Substitutions in a minibinder designed against a RelE/ParE family toxin

The target is a type II toxin-antitoxin system RelE/ParE family toxin from Brevundimonas sp.

Target sequence: MNRAVVYTLAAERDLLAIYRFIARDKPDAALAYVTDIREKLESLAEFPMMGRAVGKARLWPVQPNALAKYRVLQREVEIIRIVYAGQGL

Starting minibinder sequence: DGKSNTVEFNGQEYDSKESMDMIKAIIRLYVEDDDEEDEEEVIDIASEFIEFLSDEELDEVADEAVELGSKSEEFAEKAVRIIEKLKERLQ

Structure prediction before any mutation:
Amino acid sequence: MNRAVVYTLAAERDLLAIYRFIARDKPDAALAYVTDIREKLESLAEFPMMGRAVGKARLWPVQPNALAKYRVLQREVEIIRIVYAGQGL
Amino acid sequence: DGKSNTVEFNGQEYDSKESMDMIKAIIRLYVEDDDEEDEEEVIDIASEFIEFLSDEELDEVADEAVELGSKSEEFAEKAVRIIEKLKERLQ
Repeated sequence: MNRAVVYTLAAERDLLAIYRFIARDKPDAALAYVTDIREKLESLAEFPMMGRAVGKARLWPVQPNALAKYRVLQREVEIIRIVYAGQGL
Repeated sequence: DGKSNTVEFNGQEYDSKESMDMIKAIIRLYVEDDDEEDEEEVIDIASEFIEFLSDEELDEVADEAVELGSKSEEFAEKAVRIIEKLKERLQ
């Protein structure tokens, strides 16, 4: 019984920012990276408790240098934020 | 050599570079997000990545946060505070 994976506006903006940051130098790599993130986040539909609990949310390293914050709802896994370390602090 | 020191988080292994990247991502998430996460919870999670890092590697992250302080003093203060706490735990 799989939940739907949905994204907040902030998470969609995060993905766009990650794409734009990488695409300045490598547009094909940027698309591949963001596509891979989305594909990996789909696994949370089946395994929503994989991430580490923090408060009411969970953190999951979707890439060695990218961290997803999400919460588990009755019928959805809601992706709240996606942070890419390549952008620095 | 295949003898690189790694830490494990959520069933995945992280070398020093990847661990520094994760610490940076955790700090950004904490400082940029207005959620109710408290600092100690963030430090606990970040501390899982420090075992094989040096003071110098943690200083690199702190230096980056200070450089960003010209854009947001609050961000730099929070990030540096987290790094100092991680250095204390590294002992």

All structures and outcomes here are computed predictions, and none has been confirmed by experiment.

1. With Glu18Gln and Asp35Glu included, the binder is predicted to track the starting design closely. Gln18, in the first helix, only grazes target Pro64, which Glu18 rested against. Glu35, in a loop, keeps its charge but loses the salt bridge to target Lys69. Neither contact appears essential, and the starting sequence remains the working design.

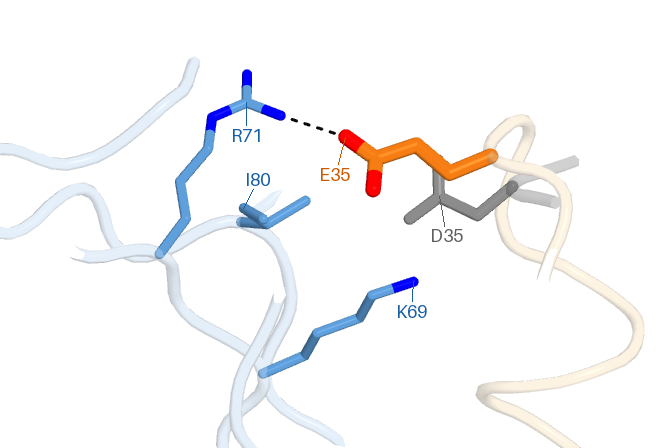
Asp35Glu beside target Lys69, Arg71 and Ile80, with the old side chain in gray, the new one in orange and target residues in blue. Only one of the repeated predictions is pictured each time, with dashes for its possible hydrogen bonds; the description keeps to bonds found in a majority of the models.

2. The Ala65Gly variant is predicted to bind about as well as the working design. This third-helix position only brushes target Leu89, with or without its methyl group. Neighboring binder Glu64 loses its hydrogen bond to the Leu89 backbone at no evident cost. Ala65 is retained.

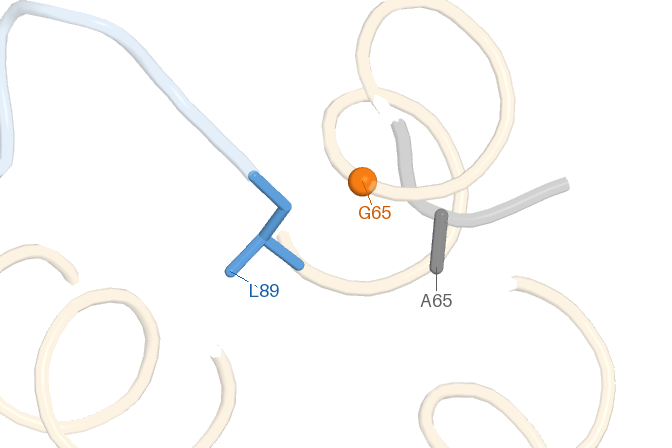
Ala65Gly near target Leu89.

3. With Lys24Gln, the binder likely ranks alongside the working design. In the first helix, Lys24 lies against target Leu89, whereas Gln24 packs against target Ala85 and hydrogen-bonds to its backbone. Binder Ile27 and Arg28 also lose their packing with Leu89, so gains and losses may cancel. The substitution is set aside.

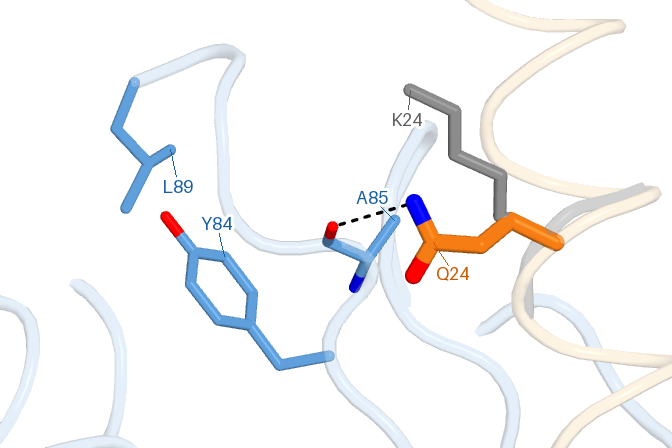
Lys24Gln with target Tyr84, Ala85 and Leu89.

4. Together, Gln12Arg and Asp21Asn compromise predicted affinity. Position 12, on the second strand, stays peripheral, skimming target Gln63 and Pro64 instead of Pro61. In the first helix, Asn21 keeps the aspartate's contact with target Ala85 but not with Asn65, and binder Met22 parts from target Pro64, Asn65 and Ala66. A looser hold on this loop may explain the decline, though neither substitution is isolated. Both are discarded.

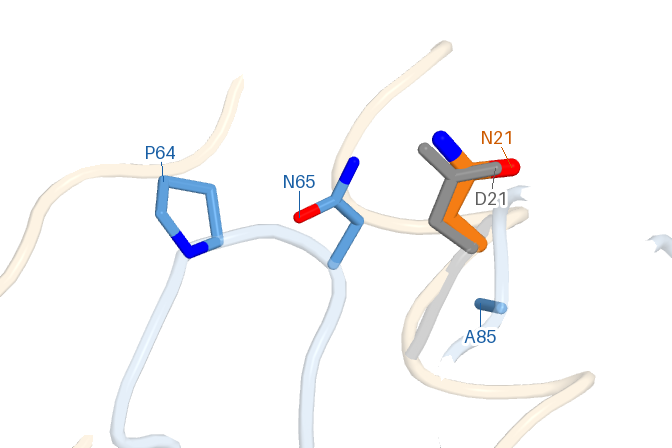
Asp21Asn with target Pro64, Asn65 and Ala85.

5. Following Asp33Tyr, the binder is expected to bind as tightly as the working design. This loop residue gives up a salt bridge with target Lys69 and lays its ring against target Arg81 and Val83. The new packing plausibly offsets the lost charge pair, but Asp33 stays.

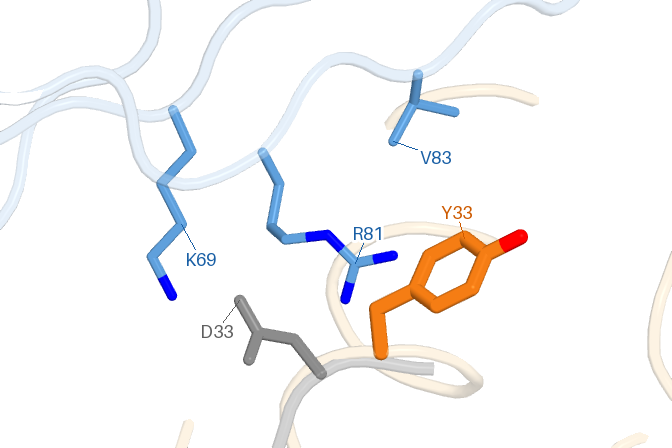
Asp33Tyr with target Lys69, Arg81 and Val83.

6. The complex bearing Gln12Val and Glu64Gly is likely looser than that of the working design. Val12, like the glutamine, scarcely reaches target Pro61. In the third helix, Gly64 loses both the glutamate's packing against target Leu89 and its hydrogen bond to that residue's backbone. Binder Tyr14 and Met22 also leave Pro61, so the cause could lie at either site. The pair is dropped.

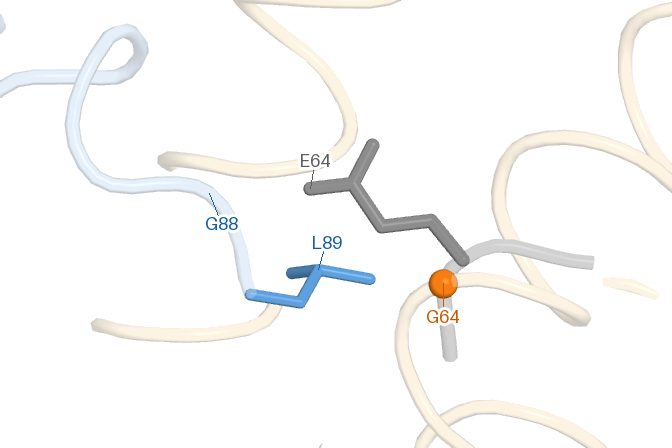
Glu64Gly beside target Gly88 and Leu89.

7. With Glu18Leu and Ile45Gly included, the binder is predicted to underperform the working design. Its pose shifts, and position 18 moves from target Pro64 to Asn65. In the second helix, Ile45 provides hydrophobic cover for target Val54, which Gly45 hardly reaches. Glycine also tends to destabilize helices, making it a plausible but unproven cause. Neither substitution is kept.

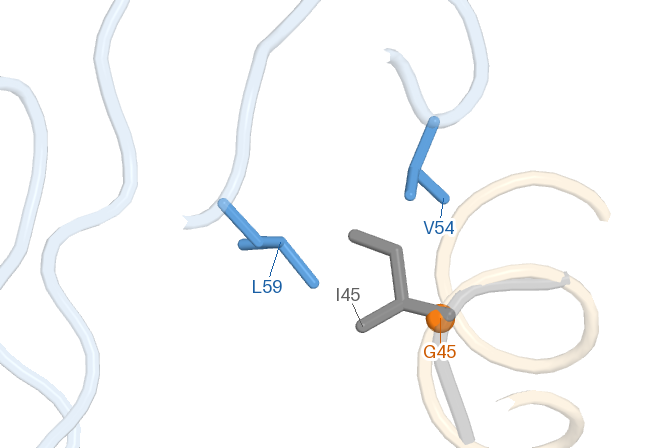
Ile45Gly near target Val54 and Leu59, with the old binder superimposed on the new pose.

8. The Glu41Arg variant is predicted to bind the target better. Both side chains extend from the second helix to pack against target Val54, but arginine hydrogen-bonds to the backbone of target Ala53, where glutamate uses Gly55. Binder Asn10 also gains a hydrogen bond to target Arg52, and binder Met22 reaches target Leu67. These additions may outweigh the packing that Asn10 and Tyr14 lose at target Pro61. This variant becomes the working design.

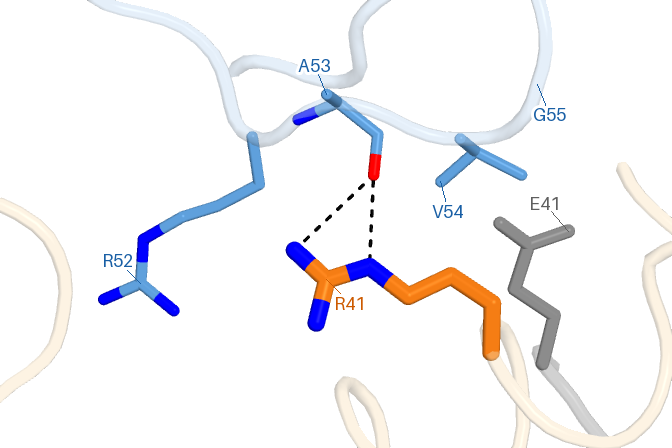
Glu41Arg with target Arg52, Ala53, Val54 and Gly55.

9. With Tyr14Phe and Arg41Glu, the binder likely ranks above the working design. On the second strand, Tyr14 touches target Pro64, while Phe14 packs against both Pro61 and Pro64. Binder Gln12 gains a hydrogen bond to the Pro61 backbone. The restored Glu41 loses the bond to target Ala53 and only skirts Val54 and Gly55. Because this variant differs from the start by Tyr14Phe alone, phenylalanine accounts for the net gain, probably because a ring without a hydroxyl suits the nonpolar prolines. Both substitutions are carried forward.

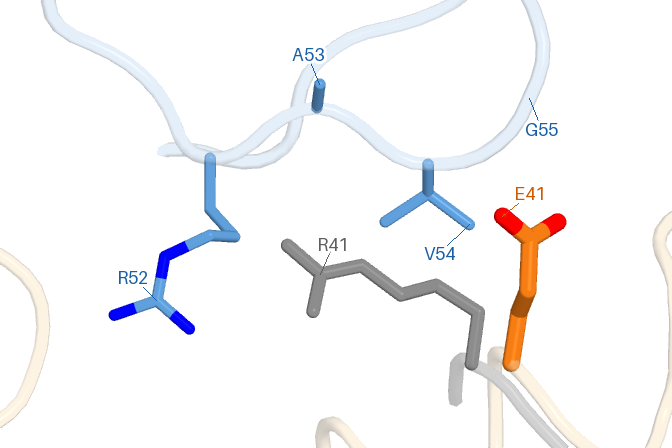
Arg41Glu with target Arg52, Ala53, Val54 and Gly55.

10. The Leu29Pro substitution severely compromises predicted affinity. From the first helix, Leu29 packs against target Leu67, Lys69, Arg81 and Val83, of which Pro29 retains only Arg81. The pose shifts, and binder Phe14 leaves target Pro61. Proline cannot donate a backbone hydrogen bond, so it probably distorts a helix that carries much of the interface. Leu29 is retained.

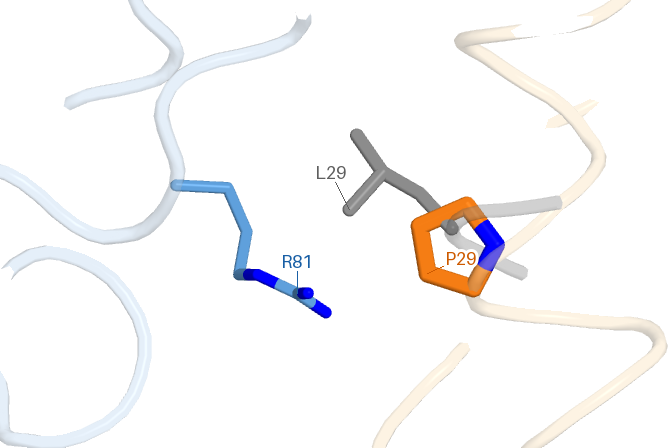
Leu29Pro near target Arg81, with the old binder superimposed on the new pose.

11. Following Glu64Phe, the binder is expected to bind less tightly. The ring still packs against target Leu89 but cannot reproduce the glutamate's hydrogen bond to its backbone, and binder Lys24 and Ile27 lose touch with Leu89. Since the bond also disappears in variant 2 without penalty, its loss is probably not the whole explanation, and the bulky ring may disturb the surrounding fit. Glu64 stays.

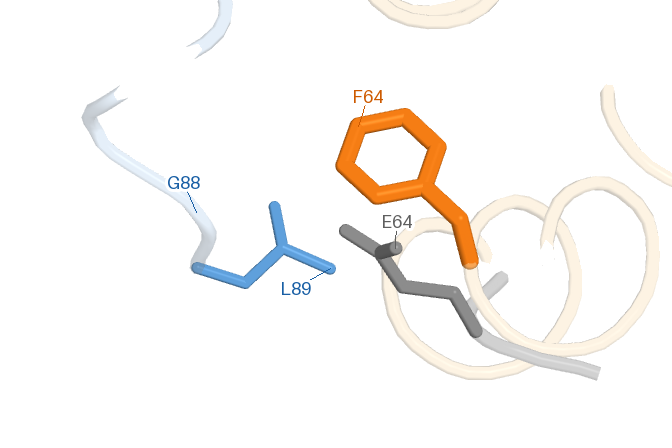
Glu64Phe beside target Gly88 and Leu89.

12. The complex bearing Glu32Ala is likely no different in strength from that of the working design. Alanine removes a salt bridge between the end of the first helix and target Arg81, while binder Arg28 gains a hydrogen bond to target Gln87. The bridge appears dispensable, but with no improvement the substitution is not adopted.

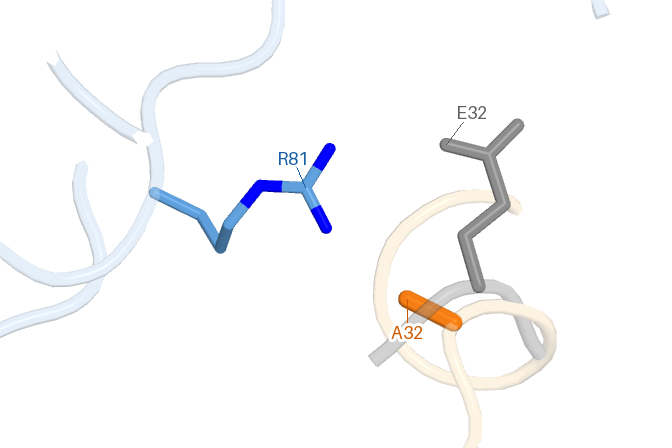
Glu32Ala beside target Arg81.

13. With Glu37Asp included, the binder is predicted to track the working design closely. The shorter side chain preserves the salt bridge from this loop to target Lys69, so either acid evidently has enough reach. The working design is unchanged.

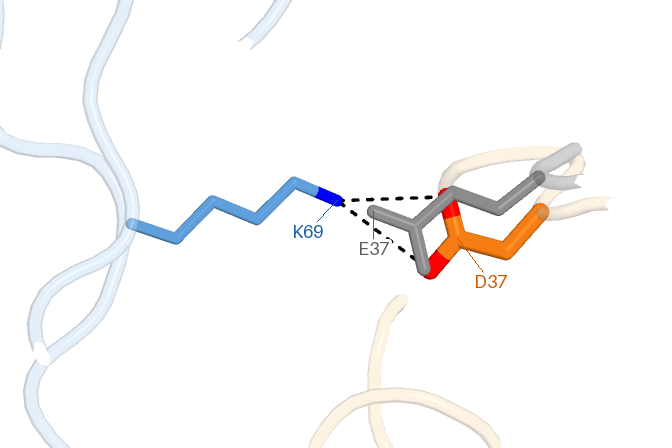
Glu37Asp beside target Lys69.

14. The Phe14Ile variant is predicted to bind the target far worse. Isoleucine loses target Pro61 and only grazes Pro64, both of which the phenyl ring covers. Binder Phe9, Asp21 and Met22 also lose packing with target Arg52, Asn65 and Ala66, respectively. Hydrophobicity alone therefore seems insufficient, and the prolines appear to need the broad, flat face of an aromatic ring. Phe14 is retained.

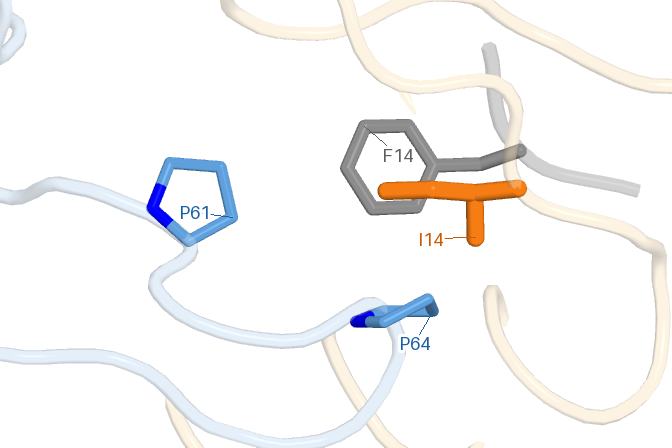
Phe14Ile with target Pro61 and Pro64.

15. With Glu37Tyr, the binder likely ranks alongside the working design. The salt bridge to target Lys69 disappears, and tyrosine finds no lasting partner on the target. Even the charge at this position thus seems optional, perhaps because the binder's loop has other acidic residues nearby. Glu37 stays.

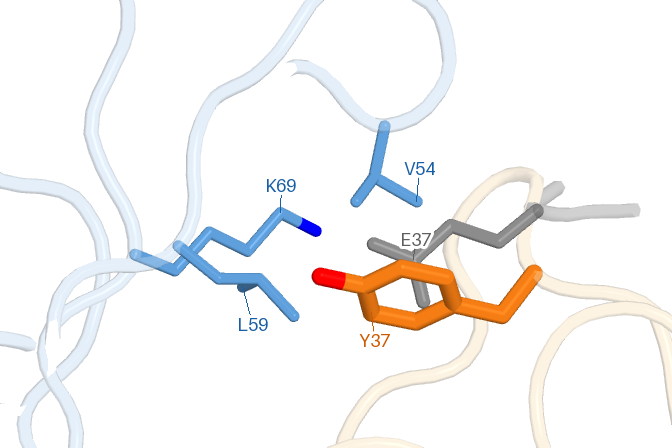
Glu37Tyr near target Val54, Leu59 and Lys69.

16. Together, Asn10Val and Leu29Asp leave predicted affinity about the same. In the loop between the binder's strands, Val10 replaces a hydrogen bond to the backbone of target Met50 with packing against Gly51, Arg52 and Pro61. Asp29 trades the leucine's broad packing for contact and a salt bridge with target Lys69. The substitutions may compensate for each other, but the result suggests that proline's effect in variant 10 goes beyond removing leucine. Neither is kept.

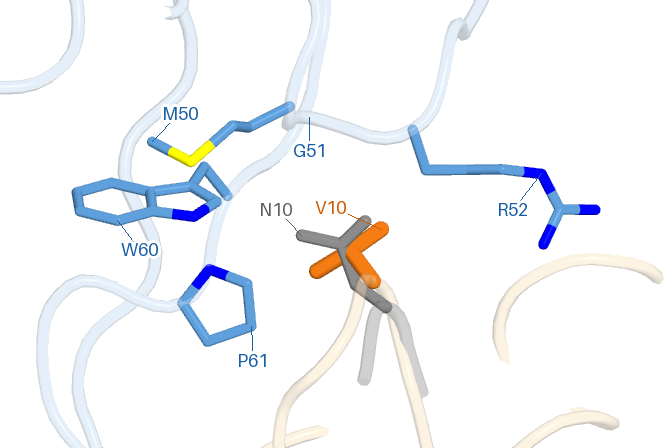
Asn10Val with target Met50, Gly51, Arg52, Trp60 and Pro61.

17. Following Ala25Val and Glu37Trp, the binder is expected to bind as tightly as the working design. In the first helix, Val25 keeps the alanine's contacts with target Leu67 and Val83 and adds Tyr84 and Ala85. Trp37 exchanges the salt bridge to target Lys69 for packing against Val54 and Leu59. Meanwhile, binder Met22 leaves Leu67, and binder Ile27 and Glu64 lose packing with target Leu89, possibly cancelling the gains. The pair is set aside.

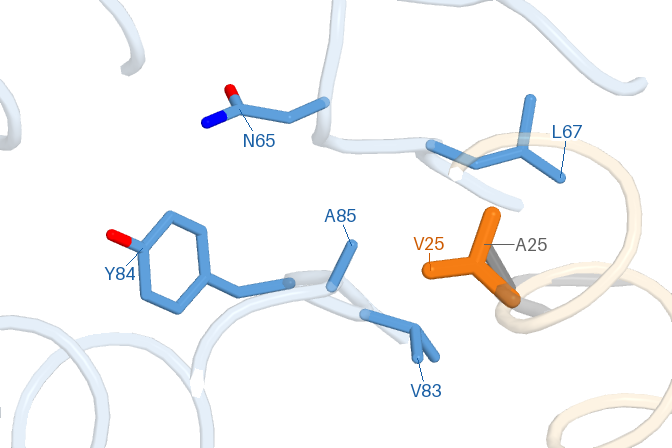
Ala25Val with target Asn65, Leu67, Val83, Tyr84 and Ala85.

18. The complex bearing Phe75Met is likely tighter than that of the working design. In the fourth helix, Phe75 packs against target Leu89, whereas Met75 makes no persistent contact with the target. The contacts do not explain the gain, although a flexible side chain might ease packing within the binder. This variant becomes the working design.

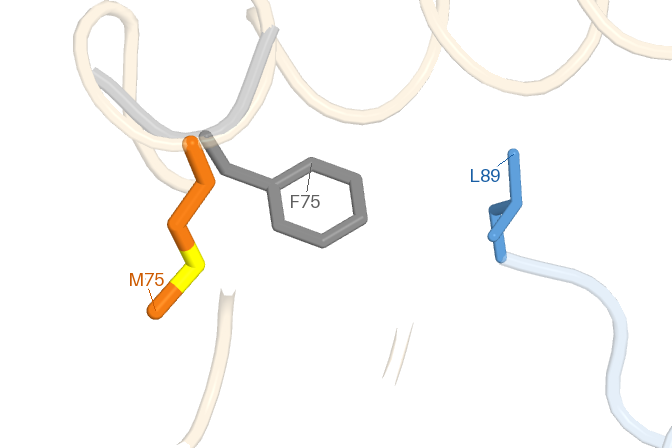
Phe75Met near target Leu89.

19. With Asp21Asn and Ile45Leu included, the binder is predicted to underperform the working design. Leu45 packs against target Arg52 and Leu59 in place of Val54. Asn21 again keeps target Ala85 but loses Asn65, and binder Met22 withdraws from target Asn65 and Ala66. This repetition of variant 4 casts suspicion on Asp21Asn, although it is never tested alone. Both substitutions are discarded.

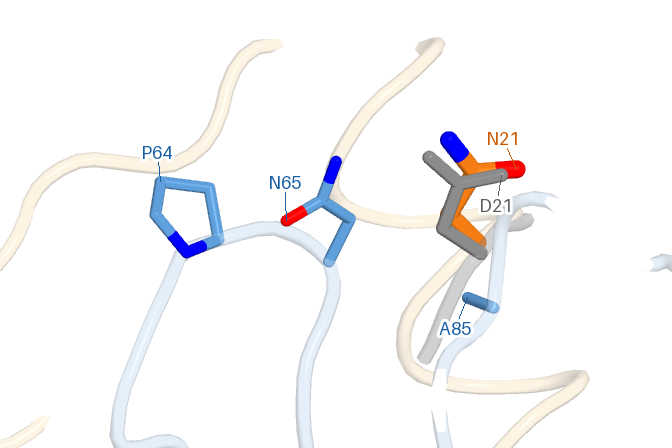
Asp21Asn with target Pro64, Asn65 and Ala85.

The best design overall is variant 18, which differs from the start by Tyr14Phe and Phe75Met. It is predicted to bind far better than the starting design, and its interface is modelled with confidence.

Final minibinder sequence: DGKSNTVEFNGQEFDSKESMDMIKAIIRLYVEDDDEEDEEEVIDIASEFIEFLSDEELDEVADEAVELGSKSEEMAEKAVRIIEKLKERLQ

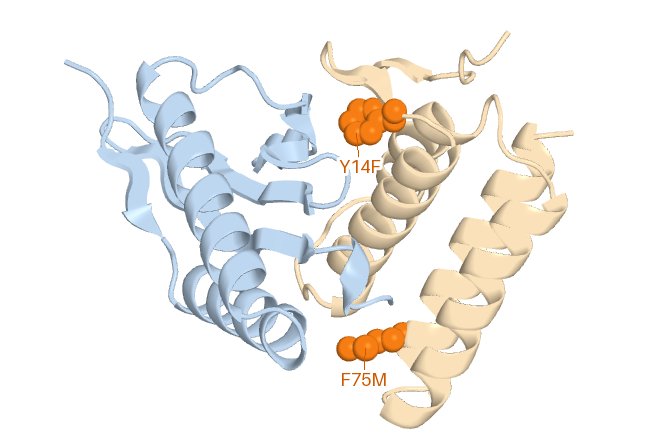
The final complex, with the target in pale blue, the binder in pale orange and the side chains that differ from the start as orange spheres.

The predictions favor an aromatic ring against target Pro61 and Pro64, with phenylalanine at binder position 14 preferred to tyrosine and strongly preferred to isoleucine. They also favor an unbroken first helix, in which Asp21 and Met22 meet the target loop around Asn65, while Ala25, Arg28 and Leu29 cover the surface around target Leu67 and Val83. Near target Leu89, glutamate is preferred at binder position 64, and methionine ranks above phenylalanine at 75 without lasting contact. Isoleucine at 45, against target Val54, is worth keeping, though the evidence comes only from paired substitutions.

The acidic binder residues at 32, 33, 35 and 37 complement target Lys69 and Arg81, but each appears individually replaceable, and added bulk at 33 or 37 brings no predicted gain. The predictions argue most strongly against proline at 29 and isoleucine at 14, plainly against phenylalanine at 64, and more tentatively against asparagine at 21 and glycine at 45 or 64.